Editing a minibinder against molybdopterin synthase sulfur carrier subunit

The target is the molybdopterin synthase sulfur carrier subunit from Gammaproteobacteria.

Target sequence: MMLQIHYFASVREAVGRDREQIELPGDVATVADLVRHLRTVDAGFERMIGEQEQVLVAVNQAVAGDEGAVADGDEVAFFPPMSGG

Starting binder sequence: QIRKSGGKIDLLPNDPDPKTGGPIYYIAEIDESDVDKFSPEQREAFEDAIDFVENAKPSDYKRGERVFKRFREVSKNNPGVPVNVLIARPPPQ

Computed backbone of the complex, before any changes:
Amino acid sequence: MMLQIHYFASVREAVGRDREQIELPGDVATVADLVRHLRTVDAGFERMIGEQEQVLVAVNQAVAGDEGAVADGDEVAFFPPMSGG
Amino acid sequence: QIRKSGGKIDLLPNDPDPKTGGPIYYIAEIDESDVDKFSPEQREAFEDAIDFVENAKPSDYKRGERVFKRFREVSKNNPGVPVNVLIARPPPQ
Repeated sequence: MMLQIHYFASVREAVGRDREQIELPGDVATVADLVRHLRTVDAGFERMIGEQEQVLVAVNQAVAGDEGAVADGDEVAFFPPMSGG
Repeated sequence: QIRKSGGKIDLLPNDPDPKTGGPIYYIAEIDESDVDKFSPEQREAFEDAIDFVENAKPSDYKRGERVFKRFREVSKNNPGVPVNVLIARPPPQ
């Protein structure tokens, strides 16, 4: 499975990059699976989640929850909530 | 809101009103060193996005979507000066 991932604003700062194309294990199917994978392979991403920073996810321009599907060729964005600054 | 961090400029609208059933998120990320290299179409779209972020109500989703979509589209026509644009809608309910 290949995804295009974009990291915005504070998430970009946490992971140290603004985008990447990533190959995923075939058992990744949901946003929750993707997040778990990224926590395993990216120390900045893991630290951000472990510090309980809120991160929103969009799949193909639609905000998605943990159960949201991800599929080959999808575009995924990680971004912070804009409320309250 | 216009943020500068790590050589990037982020255009982010102020918070939308949560009482209206959830926000549409618009974010544009520009490499600060690329601002001088914008095509005329990109510069016009960039200025429109700045005006929206500074002056429009965040709940003006029709204008927000139009402005950020245009910035994304004109930037695809100038791939040597990319602009990363997110338009993310709330879930269907």

All structures and outcomes here are computed rather than measured, so read them as likely but untested predictions.

The first variant makes the edit N84R on the binder's fourth strand, and computed binding goes up. The asparagine hydrogen bonds to target H6 and rests against F8. Arginine does the same but reaches further, hydrogen bonding to the target backbone at Y7 and D18 and lying along D18 and R19. Its length and extra hydrogen bond donors probably outweigh the nearby positive charge of target R19. N84R is carried forward in the running best.

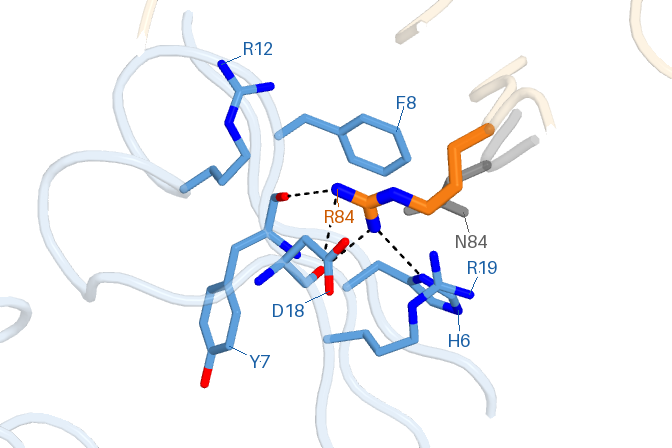
N84R, with the old side chain in gray, the new one in orange, and target residues including H6, Y7, F8, D18 and R19 in blue. In every panel, a dashed line is a polar contact in that particular model; only those that persist from model to model count as bonds in the text.

With R72E+R84N, computed binding goes down. Binder R72, on the third helix, only grazes target Q61, and glutamate there finds no lasting partner. Asparagine at 84 keeps target F8 and hydrogen bonds to R19, but gives up the bonds to H6, Y7 and D18. That loss seems the likelier cause, though the variant does not separate the edits. Neither is kept.

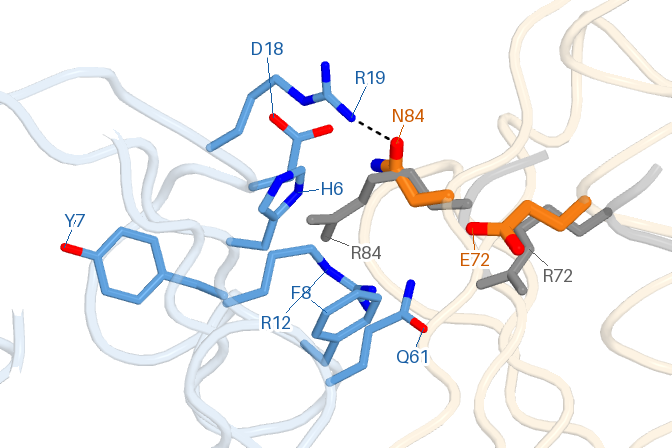
R72E+R84N with target H6, Y7, F8, D18, R19 and Q61.

G6A+I27M leaves computed binding about the same. Alanine in the binder's loop loses a faint contact with target E13. On the third strand, isoleucine meets target F8 and M82, whereas methionine meets F8 and F79. One hydrophobic contact may simply stand in for another, and the running best is unchanged.

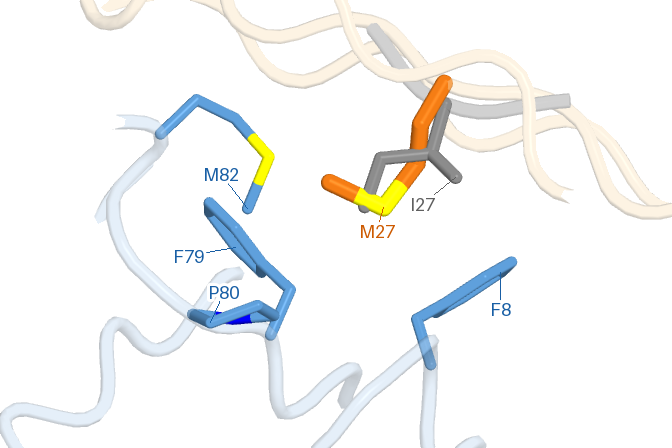
I27M among target F8, F79, P80 and M82.

Next comes L86A, and computed binding hardly moves. This fourth-strand leucine sits against target F8, A77 and F79. Alanine loses A77 but still reaches the aromatic rings, suggesting that a small nonpolar side chain can serve here. The running best retains leucine.

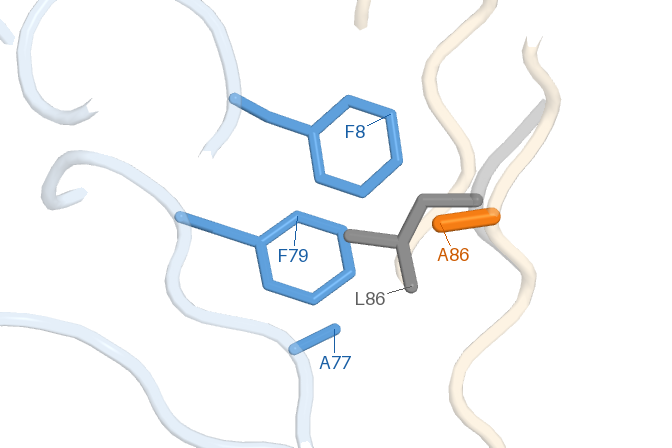
L86A beside target F8, A77 and F79.

D10L+A88H sends computed binding sharply down. Binder D10, on the second strand, has a salt bridge with target R12, while A88, on the fourth, lightly meets target A58, Q61, V63 and F79. The variant cannot be placed reliably on the target, so its contacts are unknown. Leucine cannot form the salt bridge and histidine may be too bulky, so either could be responsible. Both are dropped.

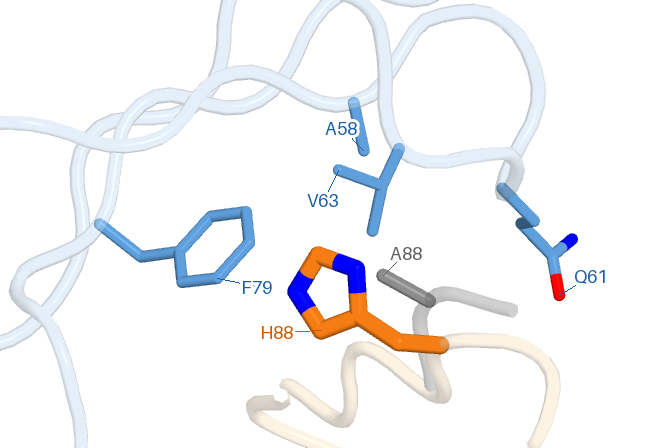
A88H, with the variant laid onto the earlier design's pose, near target A58, Q61, V63 and F79.

For G6E+N14P, computed binding is roughly level. The loop glutamate lies against target E13, while proline on the second strand loses the asparagine's slight contacts with target M82, G84 and G85. Binder R3 gains a salt bridge to target E13, but binder S5 lets go of target R12 and E13. These shifts may cancel, and neither edit is kept.

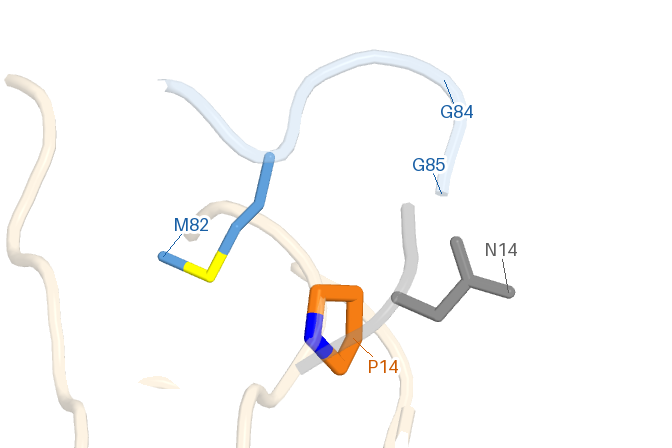
N14P near target M82, G84 and G85.

Q1N+R89I makes little difference to computed binding. The binder's first residue trades contact with target G85 for a glancing one with M82. Binder loop residue 89 hydrogen bonds to target Q61 and V63 from backbone to backbone, and isoleucine preserves this pairing, which probably explains why so different a side chain is tolerated. The running best stands.

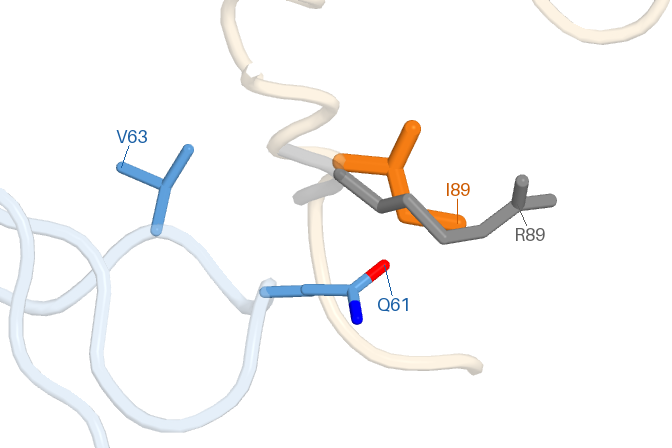
R89I alongside target Q61 and V63.

After P18Q+R72F, computed binding stays about where it was. The binder's loop proline has no stable contact, and glutamine only skims target L56, P81 and M82. Phenylalanine at binder position 72 loses the arginine's marginal contact with target Q61. Both sites look peripheral, and the edits are set aside.

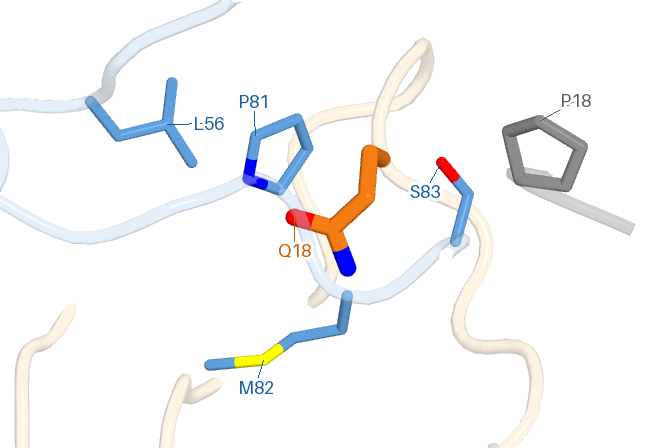
P18Q, with the old binder laid onto the new pose, near target L56, P81, M82 and S83.

R89N on its own leaves computed binding essentially unchanged. The backbone pairing with target Q61 and V63 survives, and the asparagine side chain adds a hydrogen bond to the Q61 backbone. The addition brings no evident gain, perhaps because it replaces a bond to water. Arginine stays.

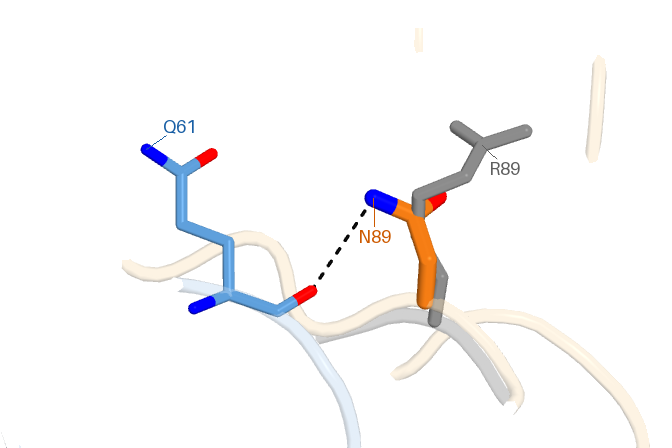
R89N next to target Q61.

With R3K, computed binding holds steady. Neither arginine nor lysine at this first-strand position makes a persistent target contact, and the charge is conserved, so little change is unsurprising. Binder S5 picks up a hydrogen bond to target R12, but the edit is not adopted.

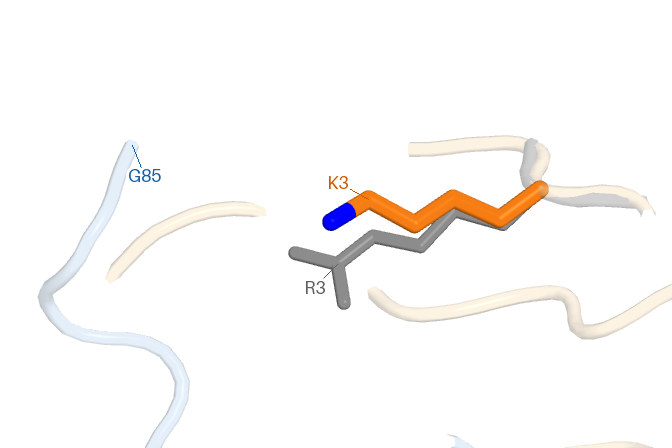
R3K shown with target G85.

S5E, on the same strand, also has little effect on computed binding. Serine and glutamate alike hydrogen bond through their backbone to target R12 and lean against E13. A backbone bond needs no particular side chain, which may explain the tolerance. The running best keeps serine.

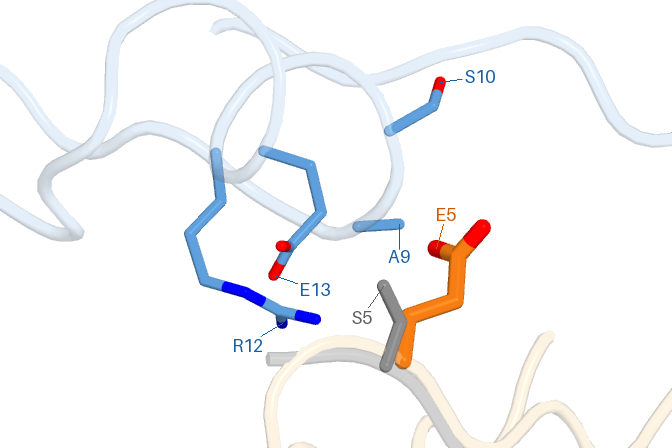
S5E beside target A9, S10, R12 and E13.

The next variant is P13R+Y25V, and computed binding goes up by a wide margin. Binder position 13, on the second strand, only brushes target M82 as either proline or arginine. On the third strand, tyrosine spans target L56, V63, F79 and M82, while valine reaches only F79. Binder A88 also settles against target Q61. These contacts do not explain so large a gain, and neither edit can be credited alone. Both join the running best.

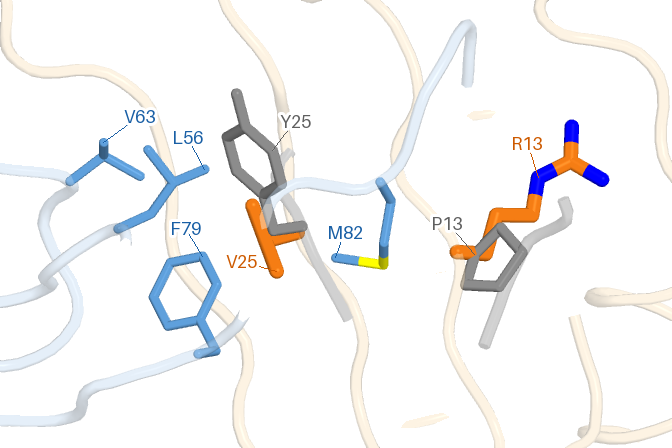
P13R+Y25V with target L56, V63, F79 and M82.

K8W+V25I brings computed binding down. Tryptophan on the second strand lies against target R12, as lysine does, and isoleucine adds target M82 to the valine's contact with F79. Among the shifts elsewhere, binder S5 loses its backbone bond to target R12, and binder R84 loses contact with target R19. The edited sites offer no clear explanation, and the variant is discarded.

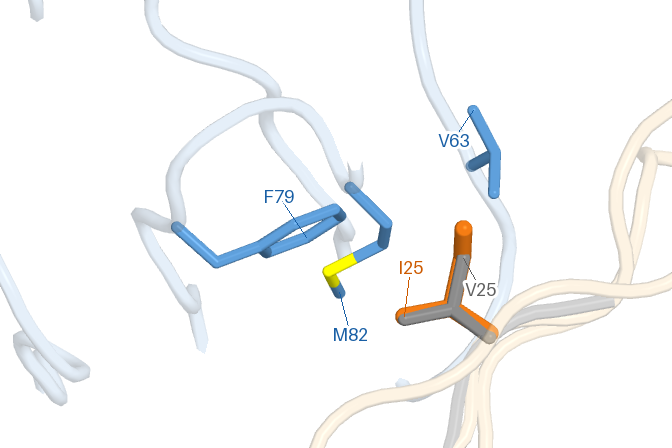
V25I near target V63, F79 and M82.

With E29Y+L86E, computed binding goes down steeply. Tyrosine on the third strand touches target R12 and D18 but cannot keep the glutamate's salt bridge to R12. Glutamate at binder position 86 retains target F8 and loses A77 and F79. Since alanine is tolerated there, placing a charge on a hydrophobic patch looks more harmful than removing leucine. Either edit could drive the drop, and neither is kept.

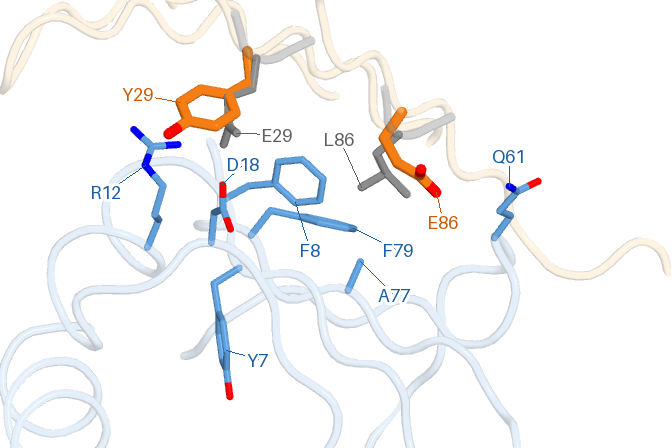
E29Y+L86E among target F8, R12, D18, A77 and F79.

R89N is tried again, now alongside the inherited R13 and V25 of the binder, and computed binding goes down. The backbone pairing with target Q61 remains, but that with V63 gives way to a side-chain hydrogen bond and some packing. The tolerated edits at this position preserve the full pairing, so its disruption is a plausible cause. The same edit can fare differently in a different background. Arginine remains.

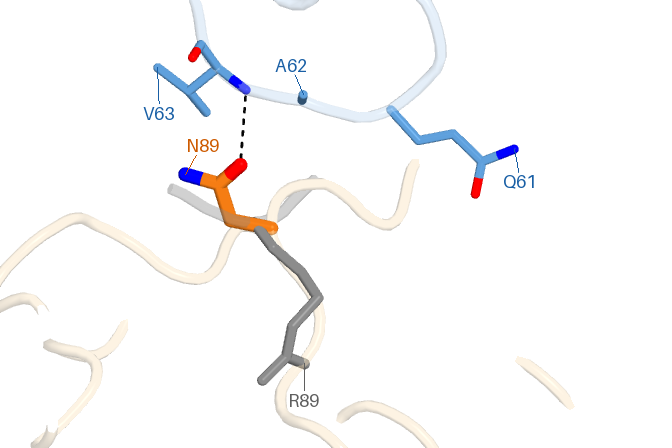
R89N alongside target Q61, A62 and V63.

S5G+P90E produces no real change in computed binding. Glycine keeps the backbone bond to target R12 while losing contact with E13, again suggesting that the serine side chain is dispensable. In the binder's last loop, glutamate sits more firmly against target V63 than proline does, without apparent benefit. Neither edit goes forward.

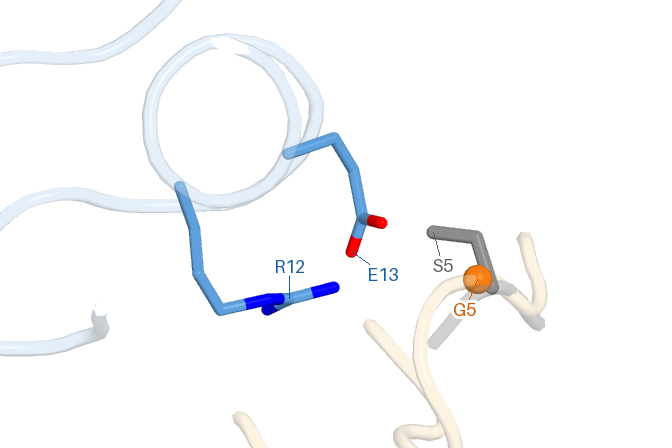
S5G beside target R12 and E13.

R84N, this time alone, takes computed binding far down. Asparagine still bonds to target H6 and the D18 backbone and touches F8, but it loses the bond to the Y7 backbone and the packing along D18 and R19. This isolates binder position 84 and supports the idea that arginine's reach matters. The running best keeps R84.

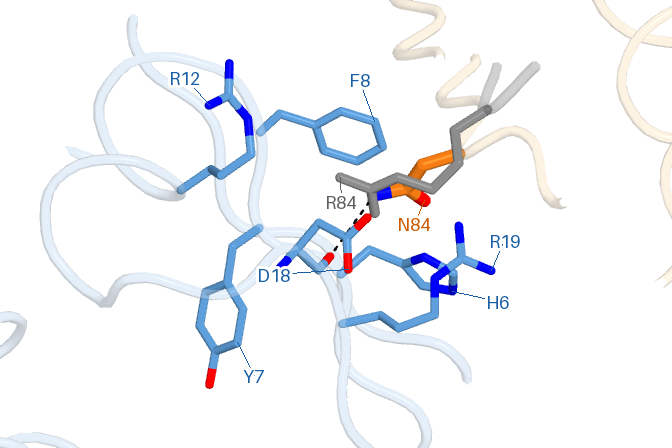
R84N with target H6, Y7, F8, D18 and R19.

With D15L+V25Y, computed binding goes up. Neither aspartate nor leucine at position 15, on the binder's second strand, holds a steady target contact. The restored tyrosine covers target L56, V63, F79 and M82, and binder A88 shifts from target Q61 to F79. Broader hydrophobic coverage may help, but tyrosine's earlier removal accompanied a large gain, and neither variant isolates it. Both edits are carried forward.

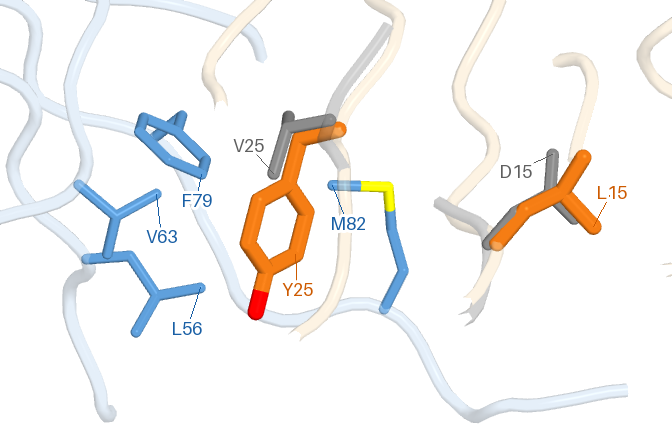
D15L+V25Y with target L56, V63, F79 and M82.

That variant is the best overall. It differs from the start by P13R+D15L+N84R, its computed binding is far higher, and its interface is predicted with confidence.

Final binder sequence: QIRKSGGKIDLLRNLPDPKTGGPIYYIAEIDESDVDKFSPEQREAFEDAIDFVENAKPSDYKRGERVFKRFREVSKNNPGVPVRVLIARPPPQ

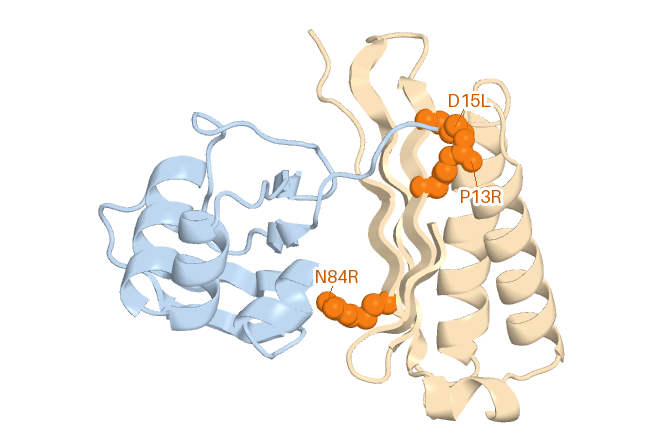
The whole final complex, with the target in pale blue, the binder in pale orange and the side chains that differ from the start as orange spheres.

The predictions most clearly favor arginine at binder position 84, where a long hydrogen bond donor reaches target H6 and the backbone of Y7 and D18. They also favor covering the target's hydrophobic patch around F8, F79 and M82, which binder L12, Y25, I27, L86 and A88 do together. Size is flexible in places, as designs with valine at 25, methionine at 27 or alanine at 86 hold up. The favored designs keep acidic binder residues D10 and E29 paired with target R12.

At the edges, binder position 5 bonds to target R12 and position 89 to target Q61 and V63 through backbone atoms, and the predictions tolerate other side chains there when those bonds survive. Binder R13 and L15 arrive in improved variants, but their own contributions are unresolved.

The predictions argue against shortening binder R84 to asparagine or disturbing the backbone pairing at 89. On evidence from paired edits only, they also disfavor removing either salt bridge to target R12, placing a bulky residue at binder position 88, or putting a negative charge at 86.